# Nanobody substitutions against UPF0225 protein A3738_04075

Target, the bacterial UPF0225 protein A3738_04075: MNPSCPCGSDCSYEQCCGAIHSGRREAQTAEQLMRSRYSAFVKNDLDYLVHSWHPSHRPNDLKLEETNWIGLKIIETRLGQKDDEEGWVHFVARYKVNGKAEKIVENSHFSRIDGRWVYVEAQSND

Starting nanobody, numbered sequentially: EVQLVESGGGLVQAGGSLRLSCVASGIISSNSAMAWYRQPPGNERDWVATIQGDDTEYADSVKGRFTVSRDNAKNTLYLQMNSLEPEDTATYYCWDRYNNIWGQGTLVTVSS

This is the structural model for those sequences.
Amino acid sequence: MNPSCPCGSDCSYEQCCGAIHSGRREAQTAEQLMRSRYSAFVKNDLDYLVHSWHPSHRPNDLKLEETNWIGLKIIETRLGQKDDEEGWVHFVARYKVNGKAEKIVENSHFSRIDGRWVYVEAQSND
Amino acid sequence: EVQLVESGGGLVQAGGSLRLSCVASGIISSNSAMAWYRQPPGNERDWVATIQGDDTEYADSVKGRFTVSRDNAKNTLYLQMNSLEPEDTATYYCWDRYNNIWGQGTLVTVSS
Repeated sequence: MNPSCPCGSDCSYEQCCGAIHSGRREAQTAEQLMRSRYSAFVKNDLDYLVHSWHPSHRPNDLKLEETNWIGLKIIETRLGQKDDEEGWVHFVARYKVNGKAEKIVENSHFSRIDGRWVYVEAQSND
Repeated sequence: EVQLVESGGGLVQAGGSLRLSCVASGIISSNSAMAWYRQPPGNERDWVATIQGDDTEYADSVKGRFTVSRDNAKNTLYLQMNSLEPEDTATYYCWDRYNNIWGQGTLVTVSS
């Protein structure tokens, strides 16, 4: 049985973010890239996070802590479609710490490098 | 700084076998996903198989016939191809996801 994708889409991991992680398919939109990165956090796939991060903005010593992720909600997107060169994805990612729900709210910037979507950085709060 | 070099291609009769190698000349992570792709003449490059750690995944067209494996001590990715068919004719490329680099390819021709 194929498990549901952690990103909250109505497809299996294998047919959704897993296909992007394996290289079978490319993310076509900034939202798809964001979902694939969330799933990589769930799967503790550090190499994918490095691969999908803009090289000029990527930390040199990225580390992943095991985190009990419980959900992702996309609030809105700005640009980031198949024909765009940049996009922004506003999301809420929820996780548990000591049985208590916590959340990250971020408006993330994405851009294309050589035709592929990558994460750039979180936008500043203004 | 990381380079990938494929080898092991050649001409083989249908039903035959070949083993492709991809040697990395640089540091790659043992946890990095690596994959094989192939480009049939006049066609787009198609995904064939991916290995990451102990996990493998195959395109439906090659399941049961091809096996991807990896020898970290030799910094080498392998593709064992059995029961070859003419439609397996292609240039085969190795890909390292972490560095997003490709090899130059090795040609496999399967004659009927």

All structures and binding outcomes here were computed, not measured.

## R97K and Y98R

Between the starting design and the R97K/Y98R mutant, the starting design was predicted to bind far better. Its R97, in CDR3, formed a salt bridge with target D45, hydrogen-bonded to target H21 and H51, and lay against target Y48 and H51. Neighbouring Y98 covered target D47 and V50. The mutant could not be placed reliably. Lysine keeps the charge but lacks arginine's flat, branched tip, which may have mattered.

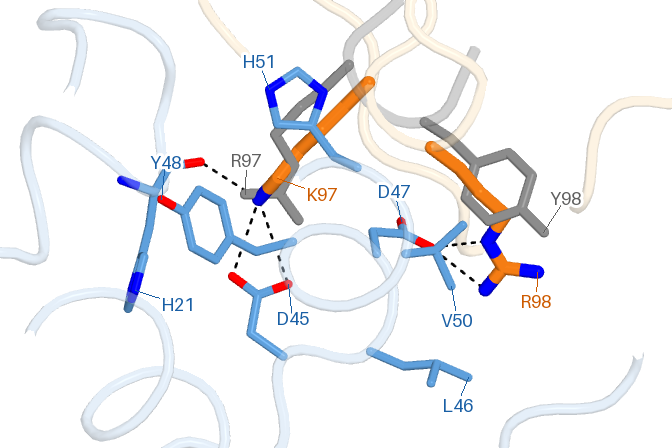
R97K and Y98R near target D45, D47, V50 and H51, with old side chains gray, new ones orange and target residues blue. Only one of the repeated predictions is pictured each time, with dashes for its possible hydrogen bonds; the text follows the consensus of the predictions, so the two can differ.

## Q52N and N100A

Q52N with N100A was flagged for a large predicted loss of affinity. In CDR2, Q52 had hydrogen-bonded to D45 in a target loop, while CDR3's N100 rested on target H51. No convincing complex emerged. Asparagine is one carbon shorter than glutamine and perhaps could not reach the aspartate, though trimming N100 could also have contributed.

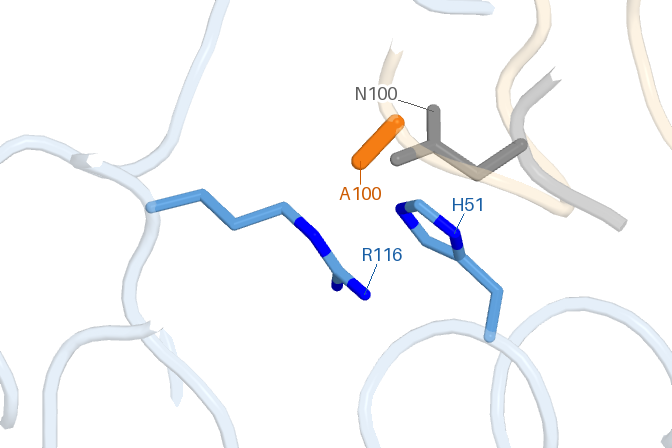
N100A with target H51 and R116.

## S32F and R97Y

With S32F and R97Y, the mutant was expected to fall far behind the working design, still the starting sequence. The backbone of CDR1's S32 had hydrogen-bonded to target D47, and phenylalanine may have crowded that approach. Tyrosine at 97 could not replace the salt bridge to target D45. The mutant's position on the target was uncertain.

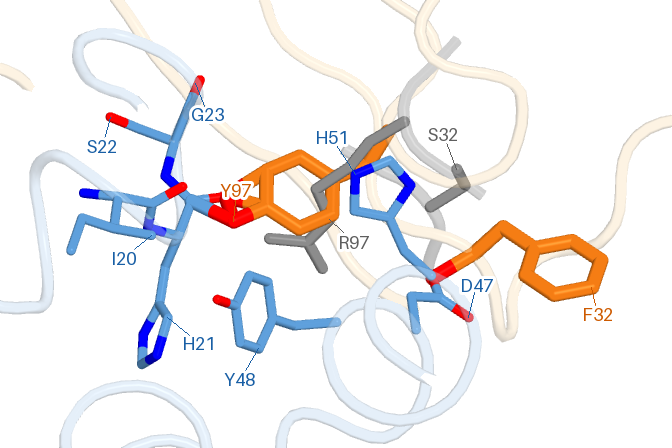
S32F and R97Y near target H21, D47, Y48 and H51.

## N31R and N100W

N31R and N100W sharply weakened predicted binding. CDR1's N31 had only grazed target D47, and N100 had leaned on target H51. Arginine might seem a good partner for the aspartate, and tryptophan for the histidine, but no dependable binding mode appeared. Either larger side chain may have lacked room.

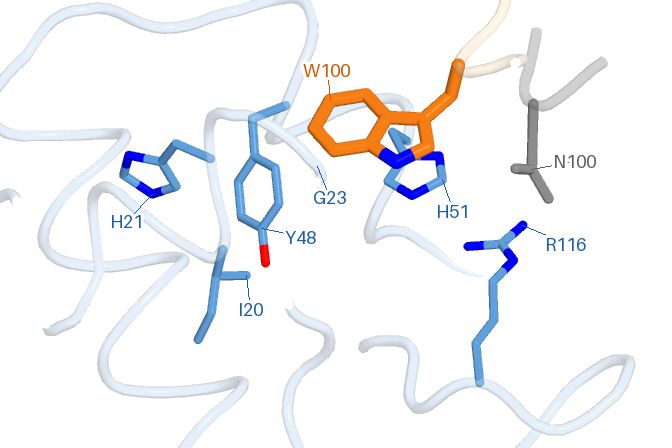
N100W among target H21, Y48, H51 and R116.

## Q52N and N100W

For Q52N with N100W, the predicted outcome was a steep drop in affinity, with no credible placement. The mutant altered both Q52's hydrogen-bonding reach toward target D45 and the side chain resting on target H51. Each substitution had already fared badly with a different partner, which cast suspicion on both without isolating either.

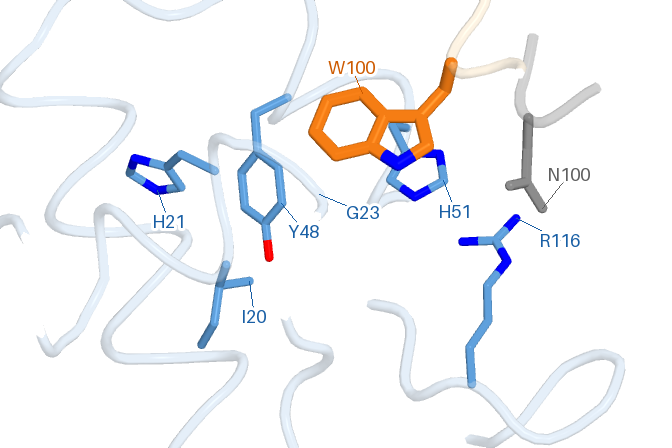
N100W beside target H21, Y48, H51 and R116.

## S30A and Y98A

S30A and Y98A produced tighter predicted binding than the working design. Position 30, in CDR1, had no lasting target contact before or after. At 98, alanine gave up tyrosine's contact with target D47 but kept the one with target V50.

Elsewhere, framework W47 gained a hydrogen bond to the backbone of target S22 and packed against target G23. CDR3's W95 picked up target H51, which N100 released. Removing the tyrosine ring plausibly let the nanobody settle differently, although S30A may have helped. Both substitutions were carried forward.

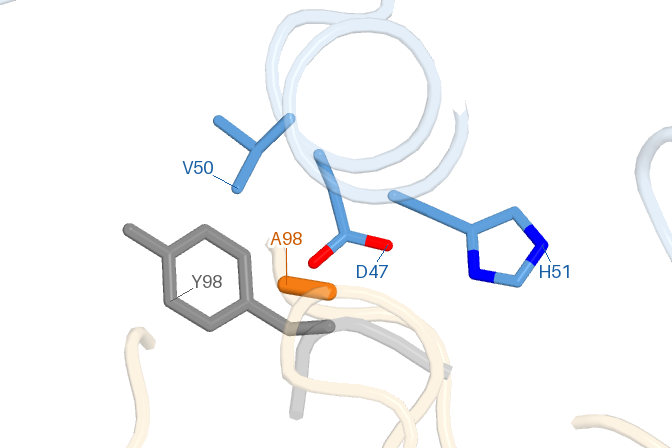
Y98A with target D47, V50 and H51.

## T50Y and R97V

Of the updated working design and its T50Y/R97V mutant, the working design was by far the better predicted binder. CDR2's T50 had sat against target S22 and hydrogen-bonded to its backbone, a snug arrangement that tyrosine might disrupt. R97 by now formed salt bridges with both target D45 and D47, which a short, uncharged valine could not do. The mutant had no trustworthy pose.

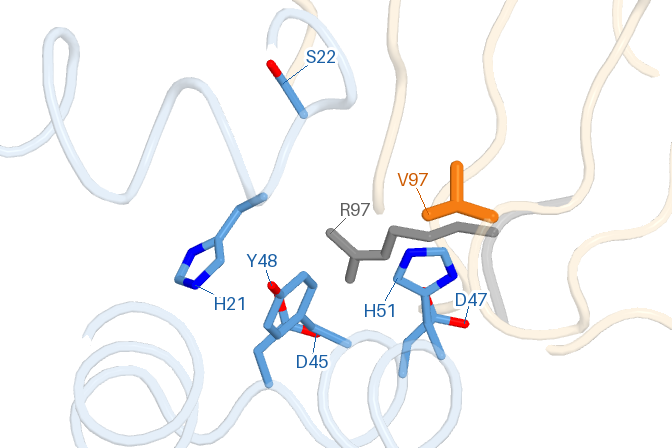
R97V, laid onto the working design's pose, with target H21, D45, D47, Y48 and H51.

## S32V and A98I

S32V with A98I drew a flag for much lower predicted affinity, and its docking was unresolved. S32 had been brushing target D47, while A98 touched target V50. Isoleucine looks like a natural match for valine, but both new side chains branch close to the backbone and may have fitted poorly. Bulk at 98 was an incomplete explanation, since tyrosine had been accommodated there.

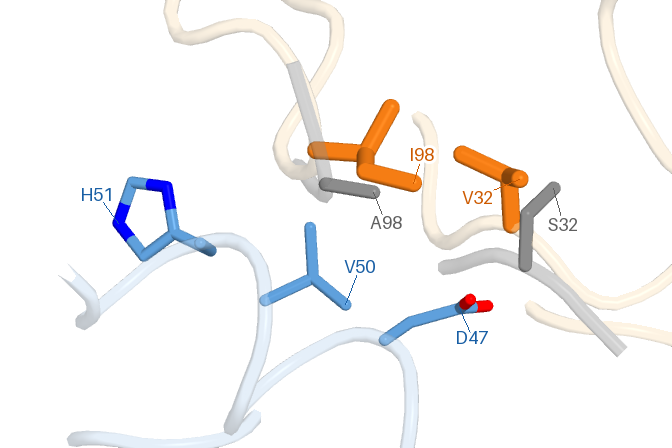
S32V and A98I near target D47, V50 and H51.

## N31T and S32A

With N31T and S32A, the mutant was expected to outperform the working design. Both CDR1 positions made only glancing contact with target D47, before and after, so the contacts did not explain the gain. The small side chains may have favored a suitable loop shape. Both substitutions were kept.

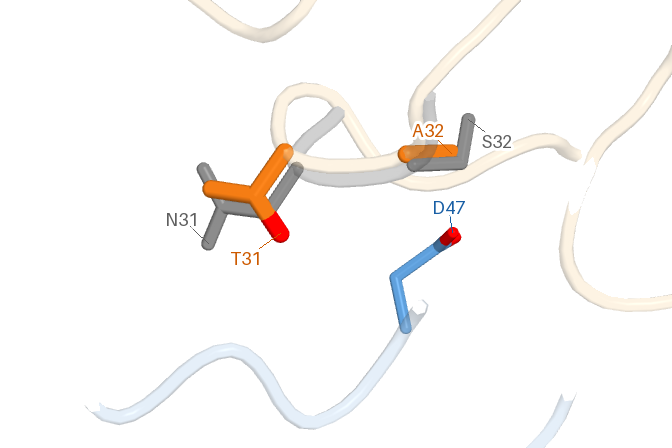
N31T and S32A beside target D47.

## M34L and N99G

M34L and N99G strengthened predicted binding. Neither position 34 in CDR1 nor 99 in CDR3 engaged the target consistently in either design, so any benefit was presumably indirect. Leucine might alter packing beneath CDR1, and glycine allows backbone angles that could ease the CDR3 turn. Both joined the working design.

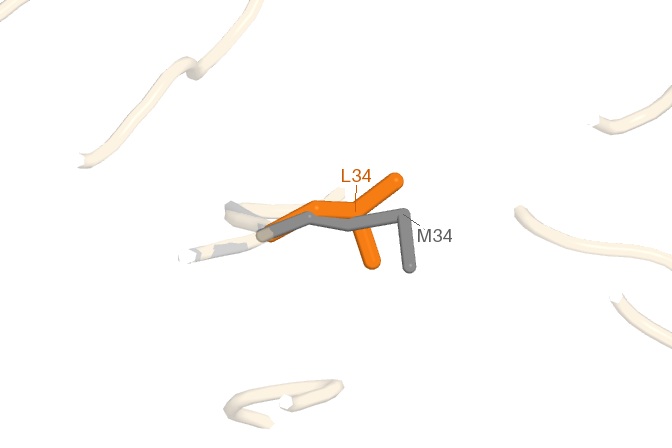
M34L, with no target residue close enough to be drawn.

## Q52E and A98R

The prediction for Q52E with A98R was a major loss of affinity, without a well-defined complex. Q52 had donated a hydrogen bond to target D45, whereas glutamate would bring a second negative charge and no donor. Arginine at 98 replaced a small nonpolar contact on target V50 with a long, charged side chain. Either mismatch could have been responsible.

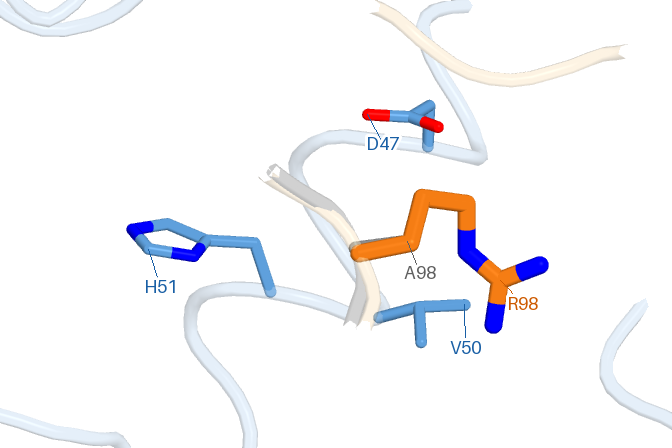
A98R, laid onto the working design's pose, with target D47, V50 and H51.

## E57T and R97N

Compared with the working design, E57T and R97N gave much looser modelled binding and no settled pose. CDR2's E57 had hydrogen-bonded to target S22, which threonine might be too short to reach. Asparagine at 97 remained polar but lacked the charge and length that let arginine pair with target D45 and D47 while lying along target Y48.

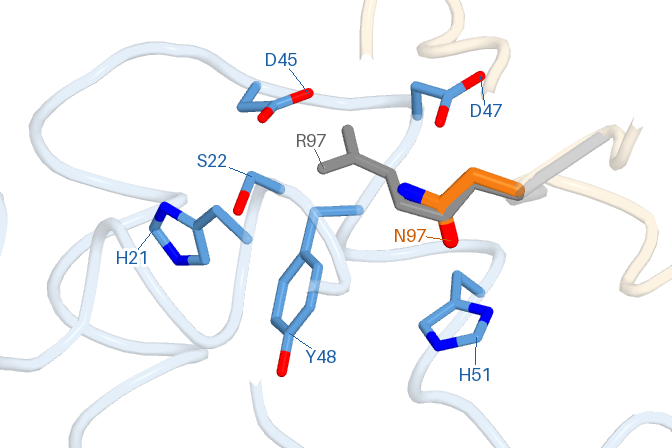
R97N, laid onto the working design's pose, with target H21, D45, D47, Y48 and H51.

## A32S and A98Y

Between the working design and the A32S/A98Y mutant, the predictions favored the working design. Both substitutions restored starting residues. S32 skimmed target D47 as alanine had, and Y98 regained contact with target D47 alongside V50.

However, binder A33 lost its backbone hydrogen bond to target D47, and binder W47 lost its bond to target S22. Even easing a like-charge approach between binder D96 and target D47 did not compensate. The W47 bond had appeared when tyrosine left and vanished when it returned, suggesting that the ring shifted the nanobody's seating.

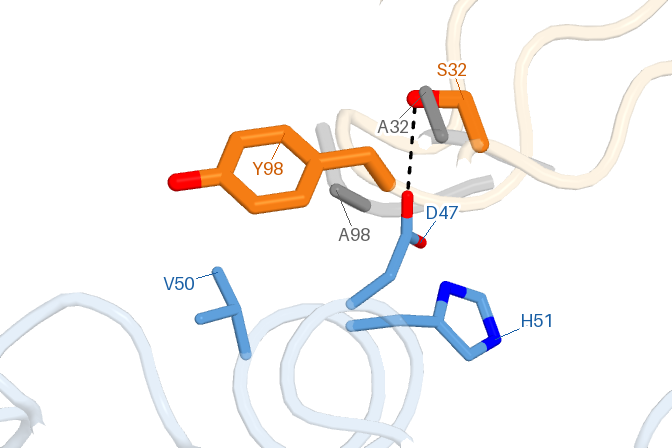
A32S and A98Y near target D47, V50 and H51.

## A33V and R97G

A33V with R97G was flagged for a severe predicted affinity loss, with no reliable placement. Valine at 33 could in principle keep the backbone hydrogen bond to target D47, though its branches might crowd CDR1. Glycine at 97 removed the entire side chain that had paired with target D45 and D47, making it the likelier cause.

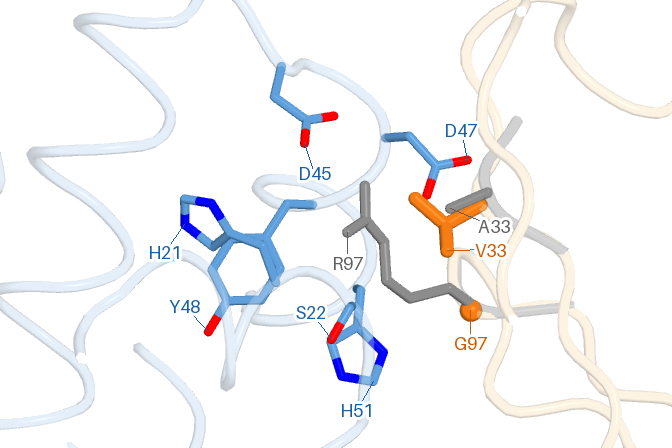
R97G, laid onto the working design's pose, with target H21, D45, D47, Y48 and H51.

## A32L and N100Q

With A32L and N100Q, the mutant was expected to trail the working design badly. A32 had been at the fringe of target D47, and N100 now rested against R116 on a target strand. The mutant's orientation was unclear. Leucine followed phenylalanine and valine in suggesting limited room at 32, though lengthening the amide at 100 may also have hurt.

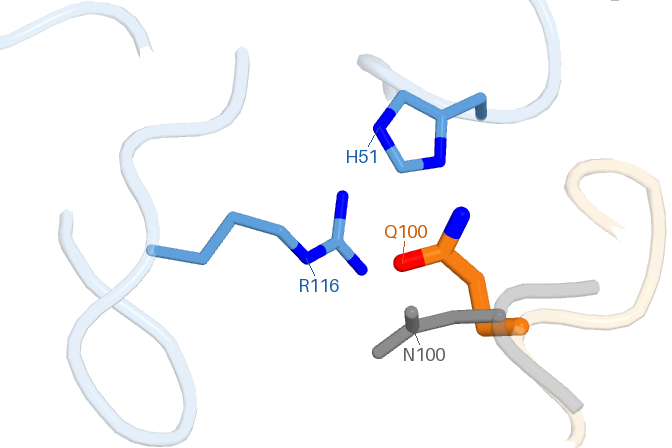
N100Q, laid onto the working design's pose, with target H51 and R116.

## A33P and W95E

A33P and W95E greatly weakened predicted binding and left no convincing complex. A33 had hydrogen-bonded through its backbone to target D47, and proline both restricts the backbone and removes its amide hydrogen. W95 had spread across target G23 and H51, offering a broad aromatic surface that a charged glutamate could hardly replace.

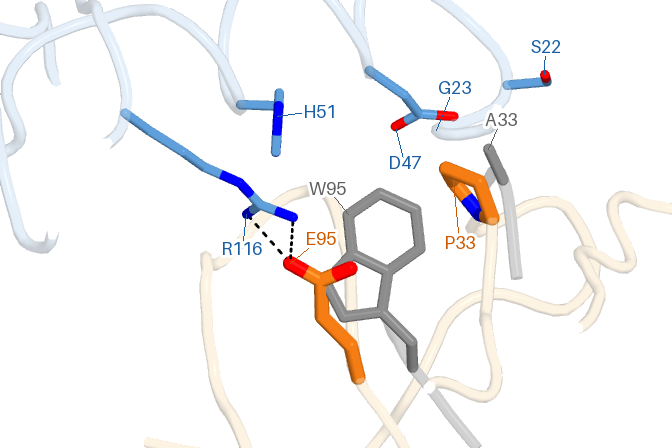
A33P and W95E near target G23, D47 and H51.

## The resulting design

The best design overall carried S30A, N31T, S32A, M34L, Y98A and N99G. It had a confidently modelled interface and was predicted to bind far better than the starting nanobody.

Its sequence: EVQLVESGGGLVQAGGSLRLSCVASGIISATAALAWYRQPPGNERDWVATIQGDDTEYADSVKGRFTVSRDNAKNTLYLQMNSLEPEDTATYYCWDRAGNIWGQGTLVTVSS

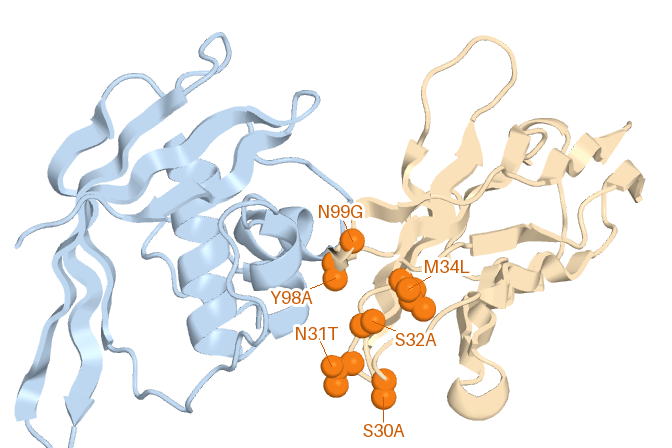
The whole final complex, with the target pale blue, the binder pale orange and side chains that differ from the start as orange spheres.

## What this target wants

The predictions favor arginine at binder position 97, pairing with target D45 and D47 and contacting target H21, Y48 and H51. Every mutant replacing it fared far worse, even with lysine, although each carried a second substitution.

Around it, the modelled interface relies on aromatic residues at binder 37, 47 and 95 against the target's S22–R24 stretch. Binder T50 and E57 hydrogen-bond to target S22, a long neutral amide at binder 52 reaches target D45, and the backbone of binder A33 meets target D47.

At the edges, the predictions favor small residues: alanine at binder 32 and 98, with asparagine retained at 100. They argue against larger or branched side chains at 32, arginine at 98, negative charge at 52 or 95, and proline at 33. Because substitutions came in pairs, these preferences remain inferences, but all the predicted gains came from leaving the central residues intact and making modest or size-reducing changes around them.